Biochemist: This site on a putative pterin-4-alpha-carbinolamine dehydratase from Pseudomonadota mixes hydrophobic helical surface with charged side chains and a stretch of strand. How does a nanobody cover the greasy parts without stranding the polar ones?

The target is: MIHKLTSEERKTRLEGLPHWTAVPGRDAIQRSLRFADFNEAFGFMTRIAIKAQEMNHHPEWFNVYNRVDITLSTHDAHGLTERDILLAQFIDHVCAHTQPAA

The starting nanobody is: QVQLVETGGGLVQPGGSLRLSCTASGFTFSDHFMNWVRQAPGKGLEWLSSIIPNGGNTLYADSVKGRFTISRDNAKNTLYLQMNSLQPDDTAVYFCAKIDFPGSFTWKIYWGQGTQVTVSS

Predicted structure:
Amino acid sequence: MIHKLTSEERKTRLEGLPHWTAVPGRDAIQRSLRFADFNEAFGFMTRIAIKAQEMNHHPEWFNVYNRVDITLSTHDAHGLTERDILLAQFIDHVCAHTQPAA
Amino acid sequence: QVQLVETGGGLVQPGGSLRLSCTASGFTFSDHFMNWVRQAPGKGLEWLSSIIPNGGNTLYADSVKGRFTISRDNAKNTLYLQMNSLQPDDTAVYFCAKIDFPGSFTWKIYWGQGTQVTVSS
């Protein structure tokens, strides 16, 4: 059911996630986002939280004002799984439609 | 304890309008962002709109922008969703939601029981 990605799968799947970077020393990926203001950041976090709860799969994140730092990994698998990839893809989709600052 | 109660759902013809209400208790309503979320039959949850604590700014999903209007009356602890130009694809259970981010890595979502909106000829 929950399957940790192999090194080959990880490399292939991460080619489709150019906004995400590997976390040094950990089988995880991260993306840092800046929004126009706190309202946009909060709305973004709300949308992601709702999707994450539906998936029963939670990001690690940090928010200060208009900045949101997101790290994805599957604790029970000790690394990246398909759920992390799907959530990253959803996050990217939301960002494309809300256009956060770099 | 947080309680959210949605009302105002029903059956409406395509092109019609409905106004949903959500009465809140168990927290200081005026201090919190509030949200509308829906779930169509057999589908996932879809965030629709958010409103800031004082009501002065709003956010909408592209699917409802221009047709739906979120508002709040902090004196009545009530959240509203005015839905215009309703279409069959808007058929869903509509929930109001309060989302708390108590730590950097956690959140908690409080939901009402939802109110059914059915758009059909």

Structural biologist: We can compare variants, each built on the running best. All the structures and binding outcomes are computed predictions, not measurements. Mutations are always in the nanobody, and numbering is sequential along each chain.

Biochemist: What does F101Y/S104F do in CDR3?

Structural biologist: It is disfavored by the calculation. Phe101 sits against target Phe42, Met45, Ala49 and Trp61, while Ser104 grazes target Trp61 and Phe62. A hydroxyl may be unwelcome in that hydrophobic patch, but the variant has no reliable pose to confirm it.

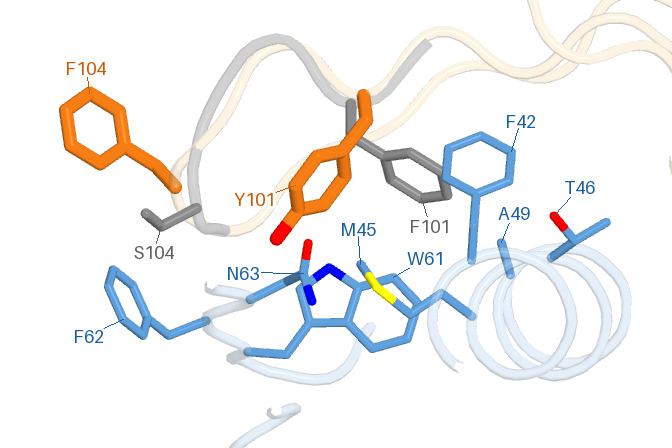
F101Y/S104F near target Phe42, Met45 and Trp61, with old side chains gray, new ones orange and target residues blue. The close-ups each come from a single predicted structure, whose polar contacts are dashed; only those that persist from model to model count as bonds in the text.

Biochemist: And F105T/I109D, in the same loop?

Structural biologist: Predicted affinity is lower. Phe105 originally rests on target Glu60, and Ile109 on target Ile50 and Gln53. The variant's placement is uncertain, though burying a carboxylate beside target Ile50 could be costly.

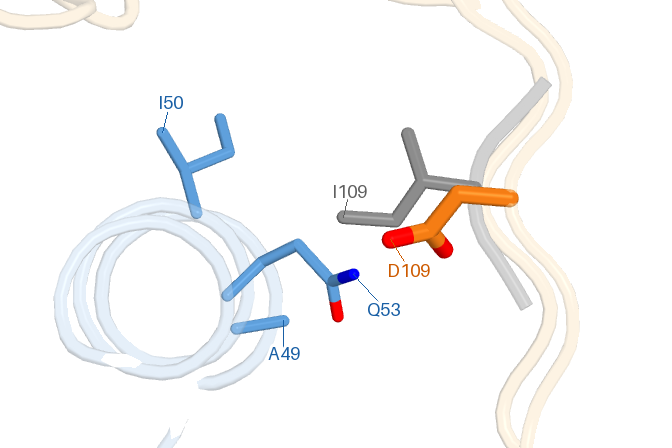
I109D beside target Ala49, Ile50 and Gln53.

Biochemist: What about N57F/F105S?

Structural biologist: It comes out far ahead in the prediction and becomes the running best. In CDR2, Asn57 hardly reaches target Asn39, whereas Phe57 lies against both Asn39 and Glu40. Ser105 trades packing on target Glu60 for a hydrogen bond to the target's Trp61 backbone. Either change could supply the gain.

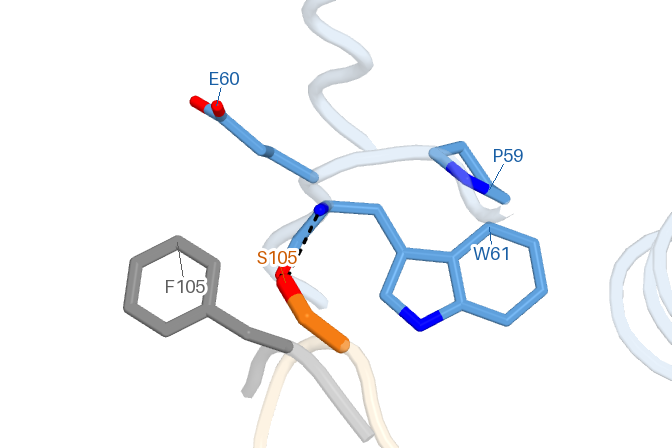
F105S beside target Pro59, Glu60 and Trp61.

Biochemist: From there, S105D/T106D?

Structural biologist: That pair is predicted to destabilize the complex. Asp105 loses serine's hydrogen bond, and Asp106 gives up a faint contact with target Trp61. Nanobody Trp107 also loses its bond to target Gln53, although nanobody Val37 now meets target Ile50. Repulsion from target Glu60 may contribute.

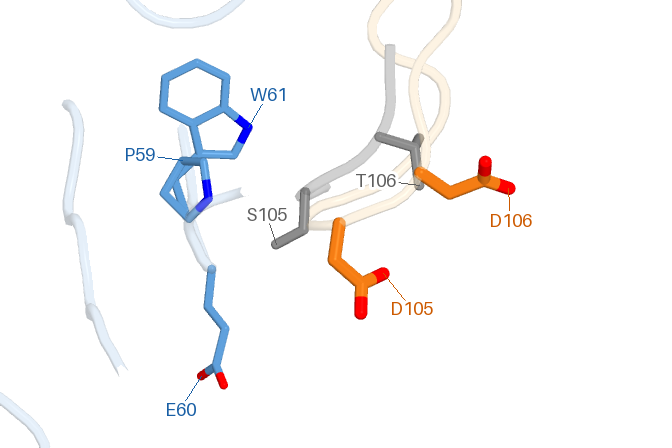
S105D/T106D near target Pro59, Glu60 and Trp61.

Biochemist: How does F33P/W107F fare?

Structural biologist: It is far less likely to bind, by the model. Phe33 in CDR1 covers target Phe38, Asn39 and Phe42. Trp107 in CDR3 nestles among target Ala49, Ala52, His58, Pro59 and Trp61, and hydrogen-bonds to Gln53. No dependable pose emerges, but shrinking both residues plausibly sacrifices packing.

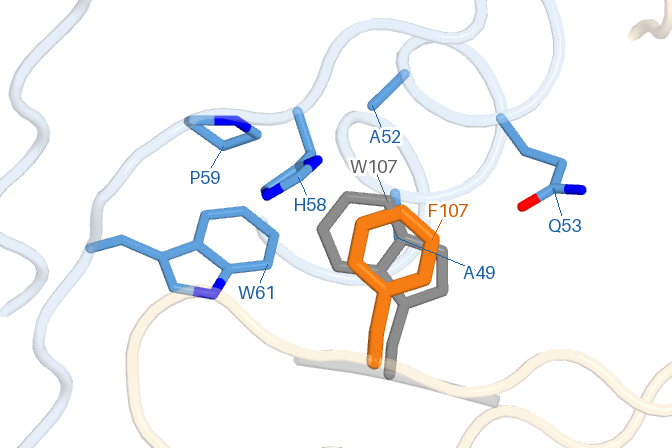
W107F among target Ala49, Gln53, His58 and Trp61.

Biochemist: And F33V/I109N?

Structural biologist: Predicted affinity is much lower. Valine removes the ring lying against target Phe38 and Phe42, while asparagine puts an amide where isoleucine meets target Ile50. Lost hydrophobic contact is only an inference, since the model cannot settle this variant's position.

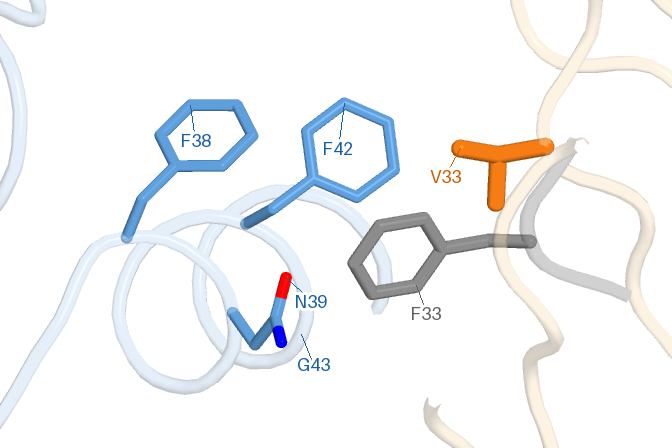
F33V beside target Phe38, Asn39 and Phe42.

Biochemist: What happens with F57Y/I99V?

Structural biologist: This step is favored by the calculation and carried forward. Tyr57 keeps the ring's contacts and adds a hydrogen bond to target Glu40. Val99 in CDR3 touches target Thr46, as isoleucine does. Elsewhere, Ser105 gains a backbone-to-backbone bond with target Trp61, and nanobody Trp111 reaches target Ile50, while nanobody Leu59 leaves target Gly43. Neither mutation can take sole credit.

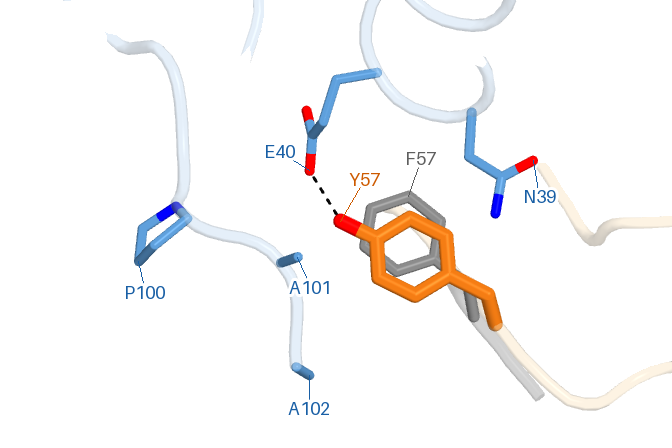
F57Y beside target Asn39 and Glu40.

Biochemist: Then I52M/Y57T, both in CDR2?

Structural biologist: It comes out behind in the prediction. Met52 preserves isoleucine's contact with target Asn39, but Thr57 only brushes that residue and loses both packing and hydrogen bonding with target Glu40. Threonine seems too short to span them.

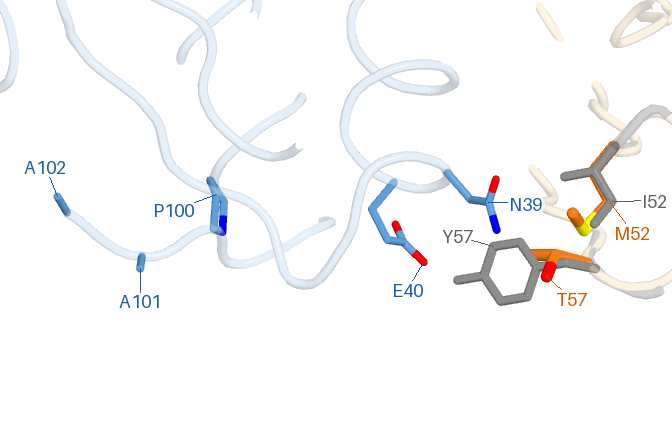
I52M/Y57T near target Asn39 and Glu40.

Biochemist: What of S50W/S105G?

Structural biologist: The calculation disfavors it. Ser50 in CDR2 scarcely meets target Thr46, whereas Trp50 reaches target Asn39 and Gly43, and nanobody Phe101 picks up Thr46. Gly105 retains a backbone bond to target Trp61 but loses serine's side-chain bond and its contact with target Glu60. Those losses, or greater loop flexibility, may outweigh the added packing.

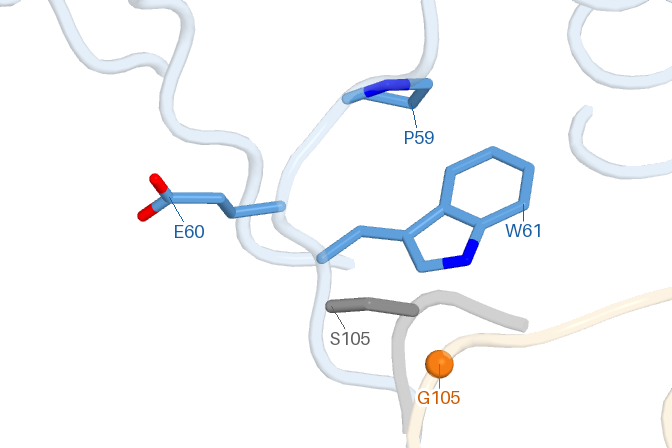
S105G beside target Pro59, Glu60 and Trp61.

Biochemist: And S105L/W107I?

Structural biologist: It is predicted to destabilize the complex greatly. Leu105 still touches target Glu60 but loses the hydrogen bonding to Trp61. Ile107 keeps target Ala49, His58 and Trp61 while giving up Ala52, Pro59 and the Gln53 bond. Hydrocarbon side chains apparently do only part of the job here.

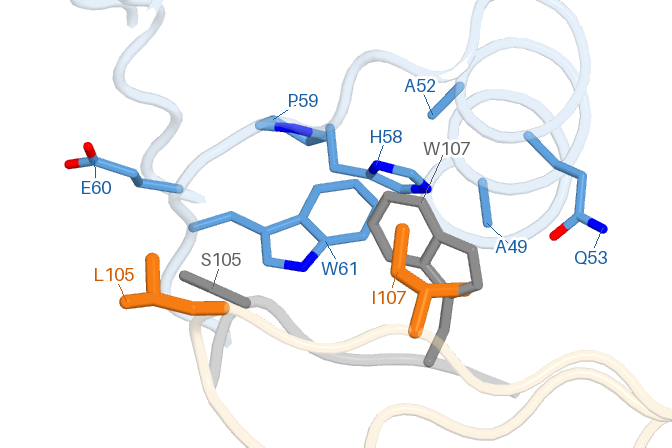
S105L/W107I among target Gln53, His58, Glu60 and Trp61.

Biochemist: How about V99F/W107F?

Structural biologist: It falls far behind in the prediction. Phe99 extends from target Thr46 to Ala49 and Ile50, but Phe107 loses target Pro59 and the Gln53 bond. Nanobody Ile109 shifts from target Ile50 to Ala49, Trp111 also leaves Ile50, and Ser105 loses its side-chain bond. The bulkier residue 99 may displace its neighbors.

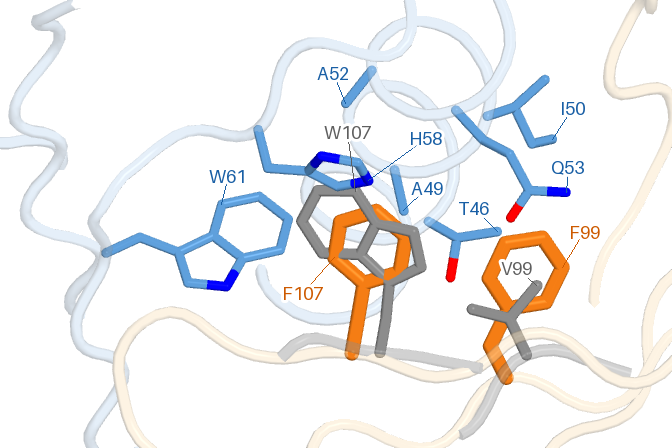
V99F/W107F among target Thr46, Ile50, Gln53 and Trp61.

Biochemist: What does F33L/W107F give?

Structural biologist: Much lower predicted affinity. Leu33 holds target Phe42 but releases Phe38 and Asn39. Phe107 again misses target Pro59 and, lacking the indole NH, cannot bond to Gln53. Ser105 also loses its hydrogen bonding with target Trp61, so the effects spread along CDR3.

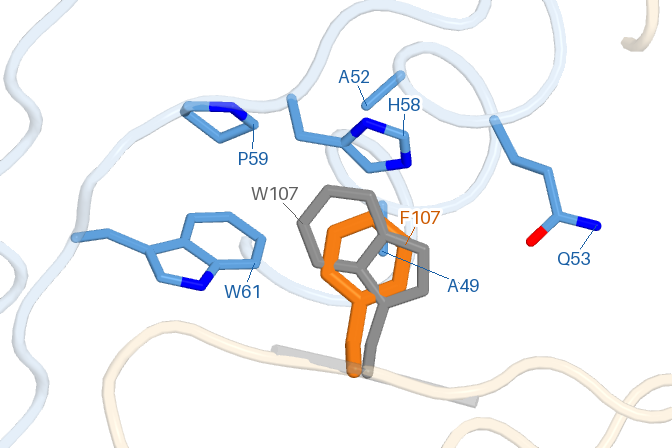
W107F near target Gln53, Pro59 and Trp61.

Biochemist: And S105W/W107F?

Structural biologist: By the model, it is less likely to bind. Trp105 lies against target Glu60 and Trp61 without serine's hydrogen bonds. Phe107 touches target Gln53 without bonding to it, and loses Pro59. Packing seems an incomplete substitute for those polar links.

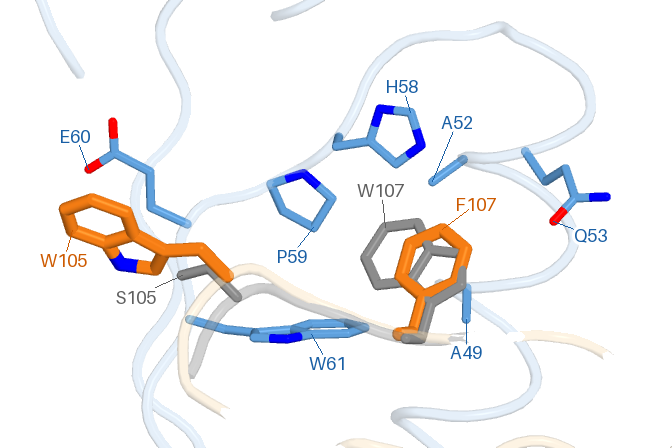
S105W/W107F among target Gln53, Glu60 and Trp61.

Biochemist: Where does S50N/S105K land?

Structural biologist: Behind the running best in the prediction. Asn50 merely swaps a glancing contact with target Thr46 for one with Gly43. Lys105 skims target Pro59, forms no salt bridge with Glu60 and loses the bonds to Trp61. A new backbone bond from nanobody Ser104 to target Trp61 apparently cannot compensate.

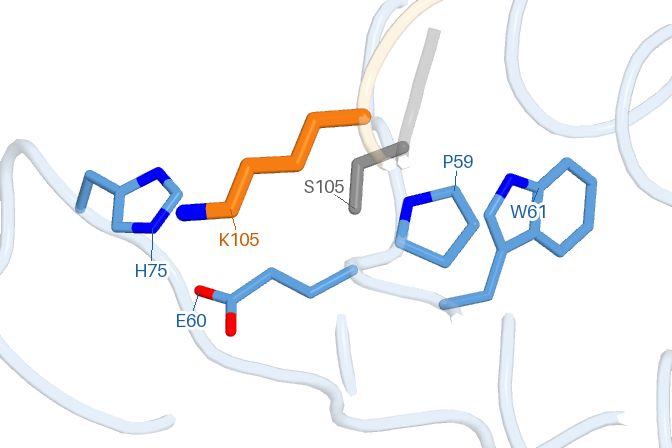
S105K near target Pro59, Glu60 and Trp61.

Biochemist: What about I52S/Y57F?

Structural biologist: Predicted affinity is higher, making this the running best. Ser52 has less contact with target Asn39 than isoleucine, and Phe57 keeps its packing but loses the bond to target Glu40. Nanobody Leu59 regains target Gly43, while Trp111 leaves target Ile50. These contacts don't readily explain the gain, but they suggest that the tyrosine hydroxyl is dispensable.

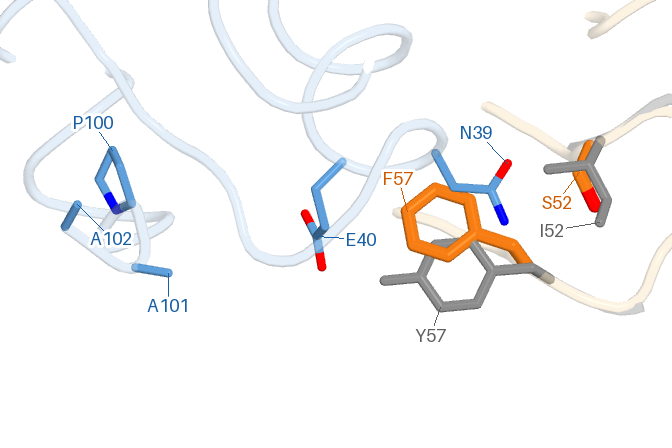
I52S/Y57F beside target Asn39 and Glu40.

Biochemist: And F57M/S105A?

Structural biologist: That step is strongly disfavored by the calculation. Met57 keeps target Asn39 but loses Glu40. Ala105 only grazes target Pro59 and Trp61, with serine's hydrogen bonds gone. Losing the flat ring, the hydroxyl or both could account for it.

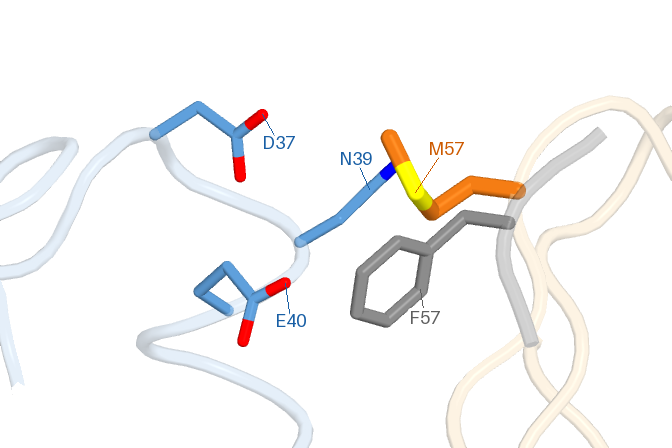
F57M near target Asp37, Asn39 and Glu40.

Biochemist: Which design is best overall?

Structural biologist: The one carrying I52S/N57F/I99V/F105S, which comes out far ahead of the start in the prediction and has a confidently modeled interface.

Its sequence is: QVQLVETGGGLVQPGGSLRLSCTASGFTFSDHFMNWVRQAPGKGLEWLSSISPNGGFTLYADSVKGRFTISRDNAKNTLYLQMNSLQPDDTAVYFCAKVDFPGSSTWKIYWGQGTQVTVSS

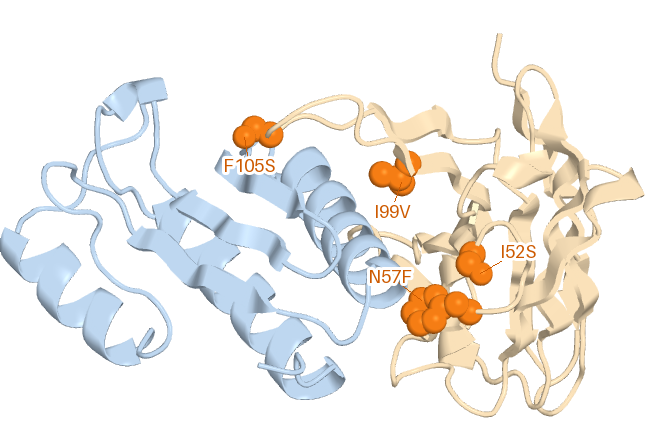
The final complex, with the target pale blue, the nanobody pale orange and side chains that differ from the start as orange spheres.

Biochemist: So what does this target want from a binder?

Structural biologist: The predictions favor aromatic cover over its hydrophobic surface: nanobody Phe33 on target Phe42, Phe101 against target Met45 and Trp61, and Trp107 between target Ala49 and Trp61, bonding to Gln53. Nanobody Ile109 and framework Leu45 and Trp47 surround target Ile50, while compact Val99 meets target Thr46. At the polar margins, they favor a ring at nanobody position 57, across target Asn39 and Glu40, and serine at 105 to engage the target's Trp61 backbone.

They disfavor variants that shrink nanobody Phe33 or Trp107, make 109 polar, remove the ring at 57, or replace Ser105 with something charged, bulky or lacking its hydroxyl. Because the mutations come in pairs, each single-position preference remains an inference.